# A helical minibinder for a bacterial type-4 uracil-DNA glycosylase

How does a small protein grip a surface that is partly greasy, partly charged and partly bare backbone? Nonpolar side chains favor burial, but polar groups give up water at a cost unless they find a new partner. This site on a bacterial type-4 uracil-DNA glycosylase, a DNA repair enzyme, posed that problem across a helix, short strands and the adjoining loops.

Target sequence: MQIRNRPVAPVAAAPAAPNLFVTAPAAAQAAPAPVSKRLALESLAAEVAVCTACKLHPTRTQTVFGSGNPDARVLFIGEAPGRNEDEQGLPFVGRAGQLLTDILRAIRFERDEVYICNILKCRPPENRDPEPDEAGACEPFLRRQLAIIQPHLICCLGRHAAMTLLDTRASLRSLRESVHFYQGIPVLATFHPAALLRNPHWKRDTWEDVRKLRALHDALLADAS

Starting binder, 80 residues: EEREERFKALRKLFKKLYKEFREFFRKREDKDDPDGPSPSELKEYRKLMMAFQELFKAFFQLLKKFKKKEKKKKKKKKKK

Here is the predicted structure of the unmutated complex.
Amino acid sequence: MQIRNRPVAPVAAAPAAPNLFVTAPAAAQAAPAPVSKRLALESLAAEVAVCTACKLHPTRTQTVFGSGNPDARVLFIGEAPGRNEDEQGLPFVGRAGQLLTDILRAIRFERDEVYICNILKCRPPENRDPEPDEAGACEPFLRRQLAIIQPHLICCLGRHAAMTLLDTRASLRSLRESVHFYQGIPVLATFHPAALLRNPHWKRDTWEDVRKLRALHDALLADAS
Amino acid sequence: EEREERFKALRKLFKKLYKEFREFFRKREDKDDPDGPSPSELKEYRKLMMAFQELFKAFFQLLKKFKKKEKKKKKKKKKK
Repeated sequence: MQIRNRPVAPVAAAPAAPNLFVTAPAAAQAAPAPVSKRLALESLAAEVAVCTACKLHPTRTQTVFGSGNPDARVLFIGEAPGRNEDEQGLPFVGRAGQLLTDILRAIRFERDEVYICNILKCRPPENRDPEPDEAGACEPFLRRQLAIIQPHLICCLGRHAAMTLLDTRASLRSLRESVHFYQGIPVLATFHPAALLRNPHWKRDTWEDVRKLRALHDALLADAS
Repeated sequence: EEREERFKALRKLFKKLYKEFREFFRKREDKDDPDGPSPSELKEYRKLMMAFQELFKAFFQLLKKFKKKEKKKKKKKKKK
């Protein structure tokens, strides 16, 4: 176990999204939801931008915090920034990112209505897989993003995202066969778009997974009227 | 059509079950409980989670059934 037993000092002195296990503040402290979420995400992004908690910070061009709607109902979690993401500071803007955009549009989501982020906020050298100590050091930021946004549905893109979020060693095949839960939020898993570029045969399976995602979204959130 | 009515019924069940699931967590937010959920609360959570998973499996099986019918219809049209 290479990660520290204690988290990095919490920089969430700013108001965070409500914790499920903490009594809600007095009604007078209820912040306006859209503005409060955007400001909380901007504050967290500033903390991430200067983070030195793991060994990836010296080689990044910049951090890749995430992008999209602070009030998103669906949140997508990938693995890590690649070269294009590192250079631009935005998630999923390279070839795999374009494929993700096409997939979202095929199930009638626009990128600006969802939220997209990664387990890691810093690019691993040569786009290697995340190491456990890197994921462990960076995971608190993901948990804070989820606490602020409070999405209704999560889609994990690839095994690394699902393993980290769900704290599991299960195979991606196993994870894809069922709905899972993070703090009461339904989670679906599918292939990472980068894997689809290498293995086009998995596009059919991914299409089934994202149709399930859309169908579940509609079943949970569509207004009956 | 019968398929659309079945999807509509499943959506209604999902929405109801999801509301119960979220209500469970909302009640937890209102509690001053530093030790976390009780054993009975965890049992209720697992019961709701399992019901959700079973409903999802049924919904997915229905989606696969429609997909197979769509493929057969397209093959017949191309043959003609």

All structures here were computed, and each effect on binding was a judgment drawn from how a predictive model rated the interface, with nothing measured.

The binder presented two helices to the target. Each mutant was made from, and compared with, the best design up to that point, called the template.

## The target's C-terminal helix and the neighboring strand

The first mutant was K15E. In helix 1 of the binder, Lys15 hydrogen-bonded to the backbone of the target's Ala222. The substitution was predicted to weaken binding, and the mutant could not be placed reliably on the target. Glutamate cannot donate that hydrogen bond, and its charge may have been unwelcome near the target's Asp223.

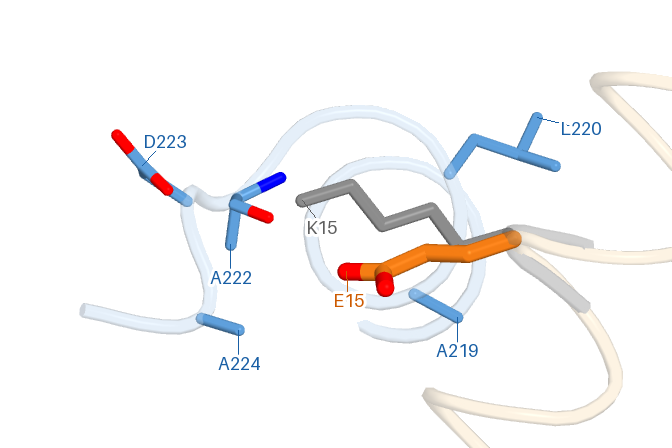
K15E, laid onto the template's pose near target Ala219, Leu220, Ala222 and Asp223, with the old side chain gray, the new one orange and target residues blue. Here and below, any dashes link polar atoms that lie close in one sampled model; the text goes by what most predictions agree on, which may be fewer bonds.

In F14Y/E29G/D32S, the binder's Phe14 had rested against target Leu216, Ala219 and Leu220, while Glu29 grazed target Thr23 and Asp32 had no lasting partner. Predicted binding weakened, again without a dependable docking. A hydroxyl on a nonpolar patch or a helix-loosening glycine could have been responsible.

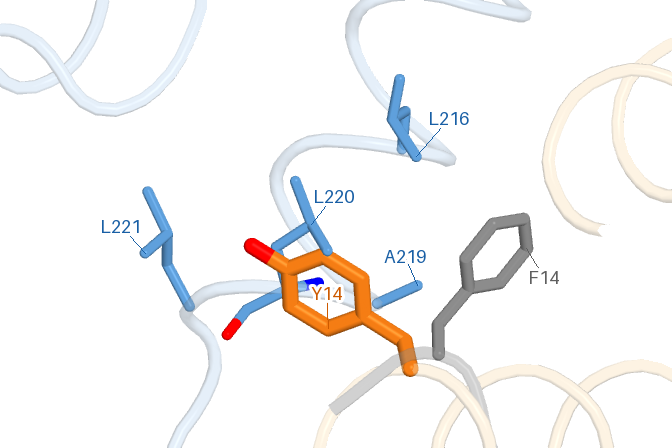
F14Y, laid onto the template's pose beside target Leu216, Ala219 and Leu220.

Q53K moved to helix 2, where Gln53 hydrogen-bonded to the backbone of target Val179. Binding was predicted to stay about the same, and the template was kept. The binder resettled, with Lys53 lying against target Val179 and Phe181 and its Lys67 approaching the like charge of target Arg211. New packing perhaps offset the lost hydrogen bond.

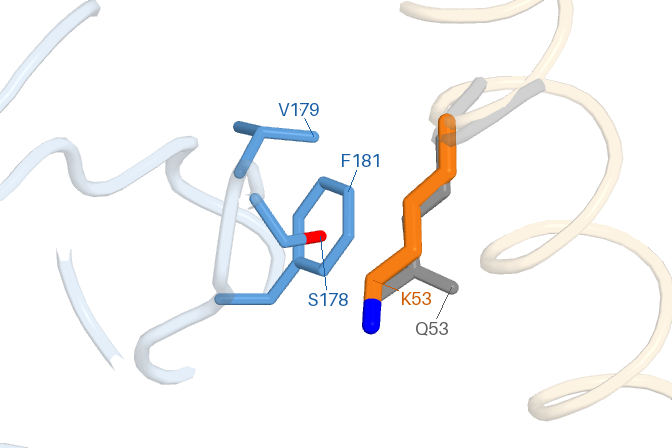
Q53K beside target Ser178, Val179 and Phe181.

F14V/Y18Q/R28W altered three positions in helix 1. Phe14 covered the leucine patch, Tyr18 hydrogen-bonded to target His152 and touched Pro186 and Leu220, and Arg28 brushed the target's Phe21. The combination was predicted to weaken binding and yielded no trustworthy arrangement. Losing two neighboring rings probably left the nonpolar surface poorly covered, though neither loss was tested alone.

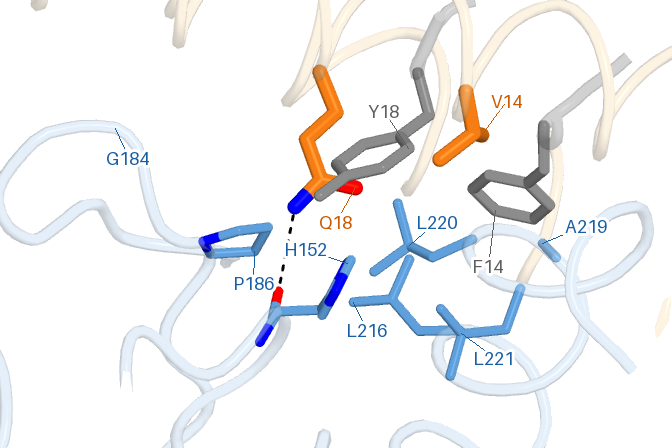
Y18Q and F14V near target His152, Pro186, Leu216, Ala219 and Leu220.

## Along both binder helices

F60W changed a helix 2 residue that leaned on target Lys212. This single substitution was predicted to strengthen binding greatly, and the mutant became the template. In an adjusted pose, Trp60 spread across target Glu208, Arg211, Lys212 and Ala215. Although most of these residues end in charges, their stems are hydrocarbon. The broad indole ring probably covered those stems better than a phenyl ring could, while its polar NH suited the charged surroundings.

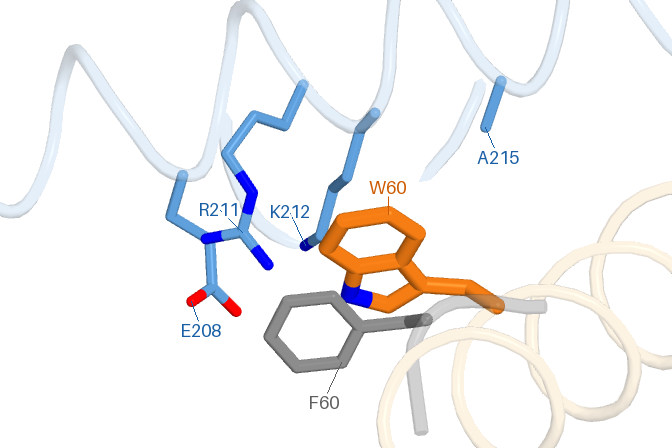
F60W against target Glu208, Arg211, Lys212 and Ala215.

Next came F14N/K15E/Y18M. The binder's Phe14 still sat on the leucine patch, Tyr18 met target Pro186 and Leu220, and Lys15 now only skimmed Ala219, Leu220 and Ala222. The prediction was for far weaker binding, with no reliable placement. This mutant removed both rings and added an acid already disfavored on its own, so several penalties may have accumulated.

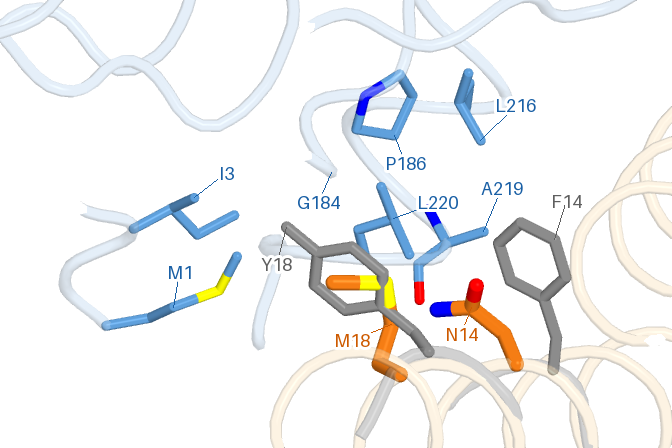
Y18M and F14N, laid onto the template's pose near target Pro186, Leu216, Ala219 and Leu220.

R11D replaced a binder arginine that hydrogen-bonded to the backbone of target Asp218 and Ala222. It was predicted to weaken binding. Asp11 made only glancing contact with Ala219, and as the binder moved, its Lys15 settled on Ala219 while its Phe25 left target Gly184. The C-terminal end of a helix exposes carbonyl oxygens and carries a partial negative charge, which plausibly explained why acids fared poorly at both 11 and 15.

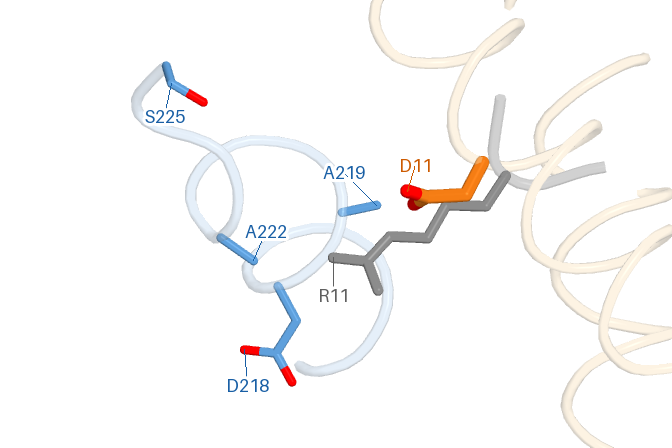
R11D near target Asp218, Ala219 and Ala222.

With M49K, the residue in question was a binder methionine lying on target Phe181. Predicted binding was essentially unchanged, and the substitution was not retained. Lys49 touched the same ring from a shifted pose, presumably because its flexible stem could stand in for methionine.

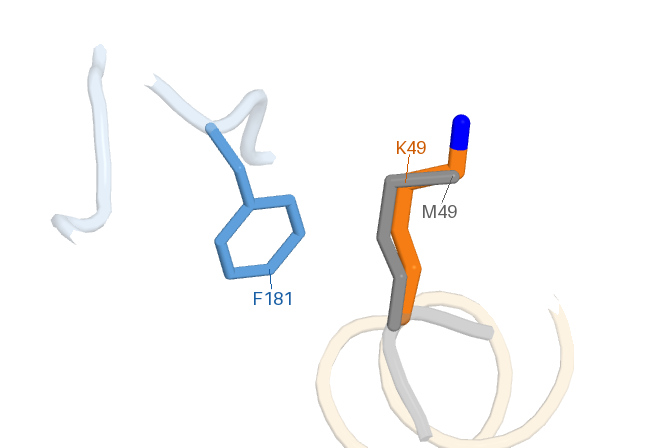
M49K beside target Phe181.

K79P lay at the far end of helix 2, where Lys79 had no persistent contact with the target. It made no appreciable difference to predicted binding, and the template stood. The pose moved, but Pro79 also stayed clear of the target. So near the terminus, a proline probably had little helix left to disrupt.

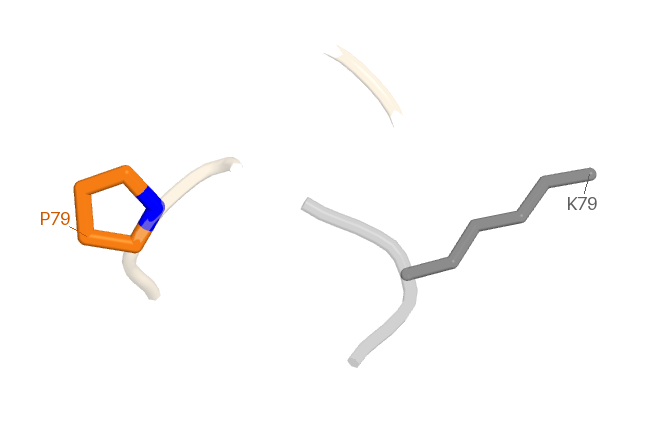
K79P, with the old binder laid onto the new pose and no target residue close enough to draw.

F24Y/R28Q/W60F changed the binder's Phe24 and Arg28, both against the target's Phe21, along with Trp60 on the charged patch. Together they were predicted to weaken binding. Tyr24 and Gln28 lost hold of the target, Phe60 kept Glu208, Lys212 and Ala215 but missed Arg211, and the repositioned binder brought its Lys67 near that arginine. Given the result for F60W alone, giving up the indole was the likeliest cause.

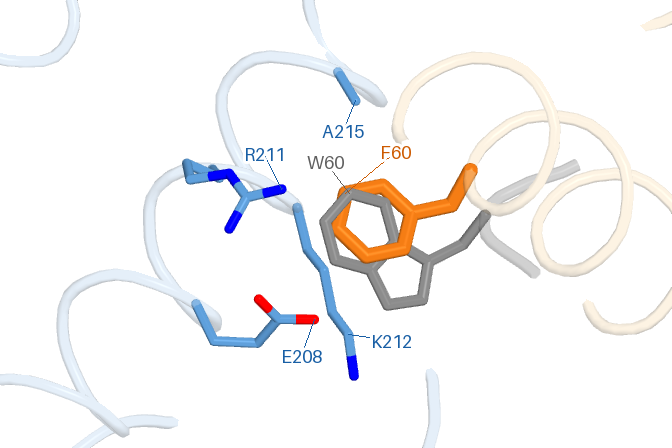
W60F against target Glu208, Arg211, Lys212 and Ala215.

## The rim and the target's loops

F24L took the same binder Phe24, resting on target Phe21, and changed it alone. The model predicted binding much like the template's, so Phe24 stayed. Leu24 had no regular partner in the altered pose, suggesting that the ring-to-ring contact had contributed little.

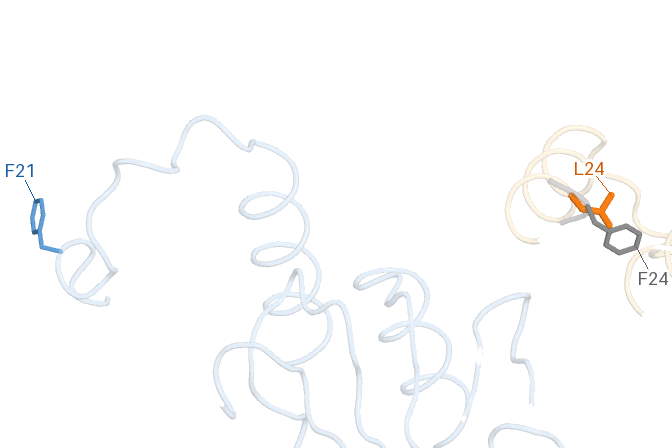
F24L near target Phe21.

E29K reversed the charge of a binder residue that just reached target Val8. Binding was predicted to be neither stronger nor weaker, and the template remained. The binder shifted and Lys29 found no lasting contact, as might be expected of a position facing mostly solvent.

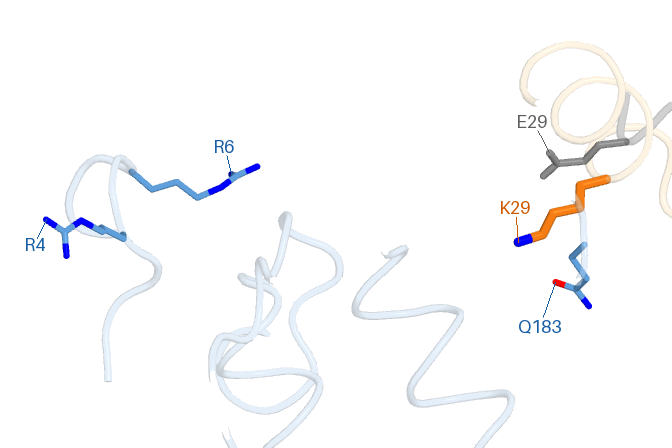
E29K with target Arg4, Arg6 and Gln183.

R11Q/F14H/G36A involved the binder's Arg11, bonded to the backbone of target Asp218 and Ala222, its Phe14 on the leucine patch, and Gly36, a loop residue free of the target. A large weakening of binding was predicted, and the complex could not be modelled with confidence. Removing the positive charge while putting a polar ring on the leucines may have undermined adjacent contacts, although an effect on the loop could not be excluded.

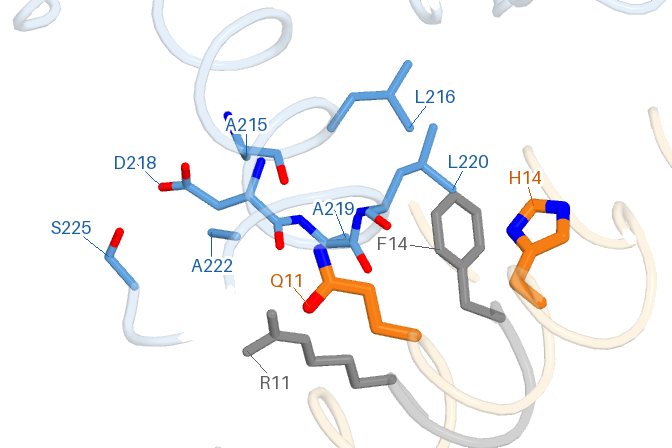
R11Q and F14H, laid onto the template's pose near target Leu216, Asp218, Ala219, Leu220 and Ala222.

In F21L/Q53N/K80D, the binder's own Phe21 had touched target Phe181 and Gly184, Gln53 had lain against Val179 and hydrogen-bonded to its backbone, and Lys80 had been out of contact. This set was predicted to strengthen binding by a wide margin, and all three substitutions entered the template. Leu21 kept only Phe181, Asn53 preserved both interactions with Val179, and Asp80 remained free.

The notable change came from an unmutated residue. In the new pose, the binder's Arg22 hydrogen-bonded to target Gln150 and the backbone of Gln183, and pressed against Gly184. A smaller side chain at 21 or 53 may have let the binder settle within reach of these partners, but no mutant separated the three substitutions.

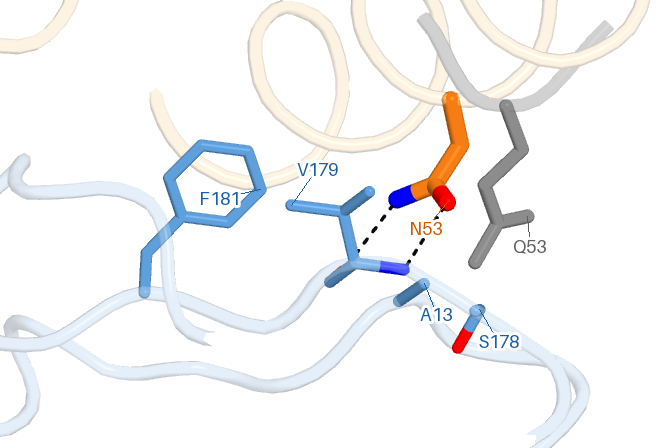
Q53N beside target Ser178, Val179 and Phe181.

## Around the target's Phe181 and Gly184

F25I exchanged a binder ring that rested on target Gln183. Predicted binding held roughly level, and the template was unchanged. Ile25 kept that contact, and as the pose adjusted, the binder's Lys15 gained target Leu220 while Arg22 lost its bond to Gln150. Apparently neither the ring nor that particular hydrogen bond was indispensable.

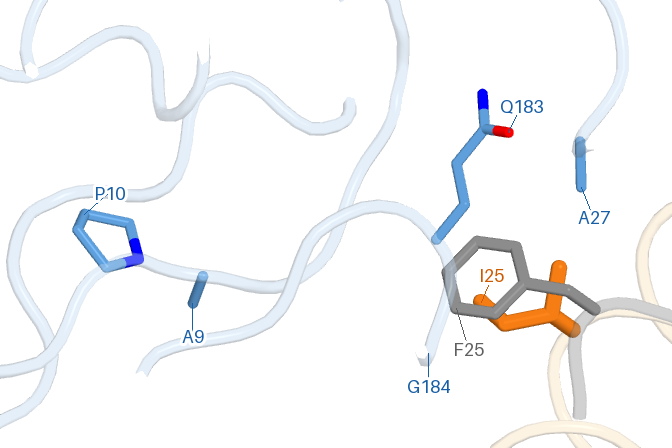
F25I near target Gln183 and Gly184.

F14Y/K15N/Y45W changed the binder's Phe14 on the leucine patch, Lys15 at the fringe of target Ala219 and Leu220, and Tyr45, which hydrogen-bonded to the backbone of Gly184. Weaker binding was predicted. Tyr14 kept the same partners, Asn15 bonded to the backbone of Ala219 and touched Leu220 and Asp223, and Trp45 only grazed Phe181. With the binder displaced, its Arg11 reached target Ala222 but its Phe52 left Leu220. The lost Tyr45 bond or the hydroxyl at 14 may have outweighed the new contacts.

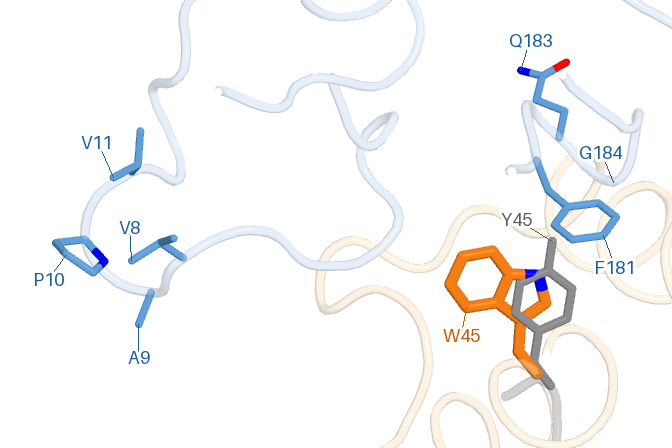
Y45W near target Phe181, Gln183 and Gly184.

In P34T/M49F/F52W, binder Pro34 had no steady partner, Met49 lay on target Phe181, and Phe52 nestled among Val179, Phe181, Pro186, Leu216 and Leu220. The mutant was predicted to weaken binding. Thr34 stayed free, Phe49 extended to target Ser178 and His180, and Trp52 lost Pro186. The binder moved, picking up contacts through Arg11, Phe25 and Asn53, but its Tyr18 slipped off target His152 and Arg22 lost both hydrogen bonds. Extra bulk in an already filled center may have levered helix 1 out of place.

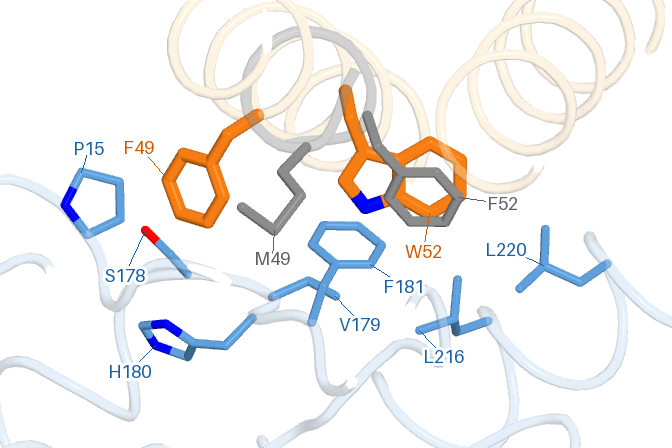
F52W and M49F among target Ser178, Val179, His180, Phe181, Leu216 and Leu220.

M49K was also tried on this template, where Met49 still touched target Phe181. Once again, no real change in binding was predicted, and methionine stayed. Lys49 maintained the contact despite a shift in pose, supporting the idea that a flexible stem sufficed there.

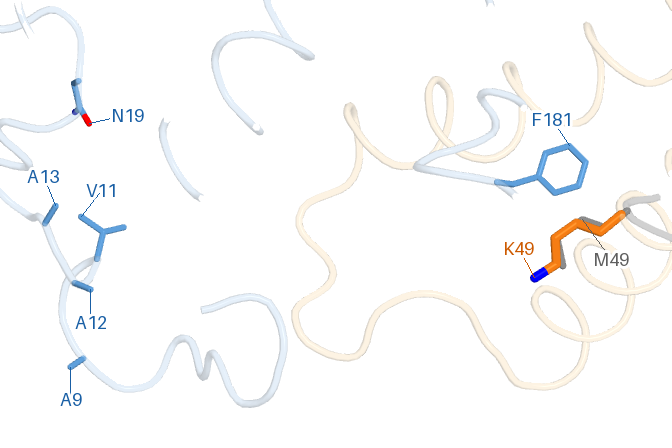
M49K beside target Phe181.

## What the target asks of a binder

The best design carried F21L/Q53N/F60W/K80D. It was predicted to bind far more strongly than the starting binder, through a confidently modelled interface.

Final sequence: EEREERFKALRKLFKKLYKELREFFRKREDKDDPDGPSPSELKEYRKLMMAFNELFKAFWQLLKKFKKKEKKKKKKKKKD

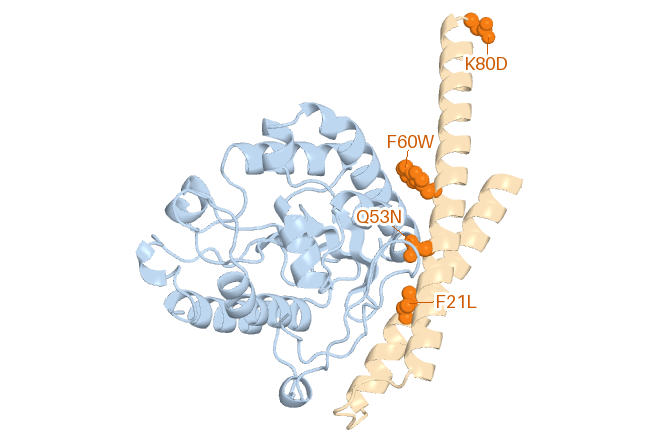
The final complex, with the target pale blue, the binder pale orange and side chains that differ from the start shown as orange spheres.

The predictions favored an aromatic center, with binder Phe14, Tyr18, Phe52 and Phe56 covering the nonpolar surface formed by target Val179, Phe181, Pro186, Leu216 and Leu220. Every mutant that altered 14, 18 or 52 fared worse, though always with other substitutions present. The clearest single preference was for tryptophan at binder position 60, across the stems of the target's charged helix residues. In the final model it also hydrogen-bonded to target Glu208, which formed a salt bridge with binder Lys64.

Around that center, the predictions favored hydrogen-bond donors facing the target's backbone: Arg22 to Gln183, Tyr45 to Gly184 and Asn53 to Val179. Leucine at 21 and asparagine at 53 were supported only jointly, together with Asp80. Binder positions 24, 25, 29, 49 and 79 tolerated the single substitutions tried, as did 53 with lysine.

What the predictions argued against was an acid at binder position 11 or 15, where the starting arginine and lysine did better near the end of the target's helix. More tentatively, they disfavored smaller or more polar side chains at 14 and 18, and added bulk at 45, 49 and 52.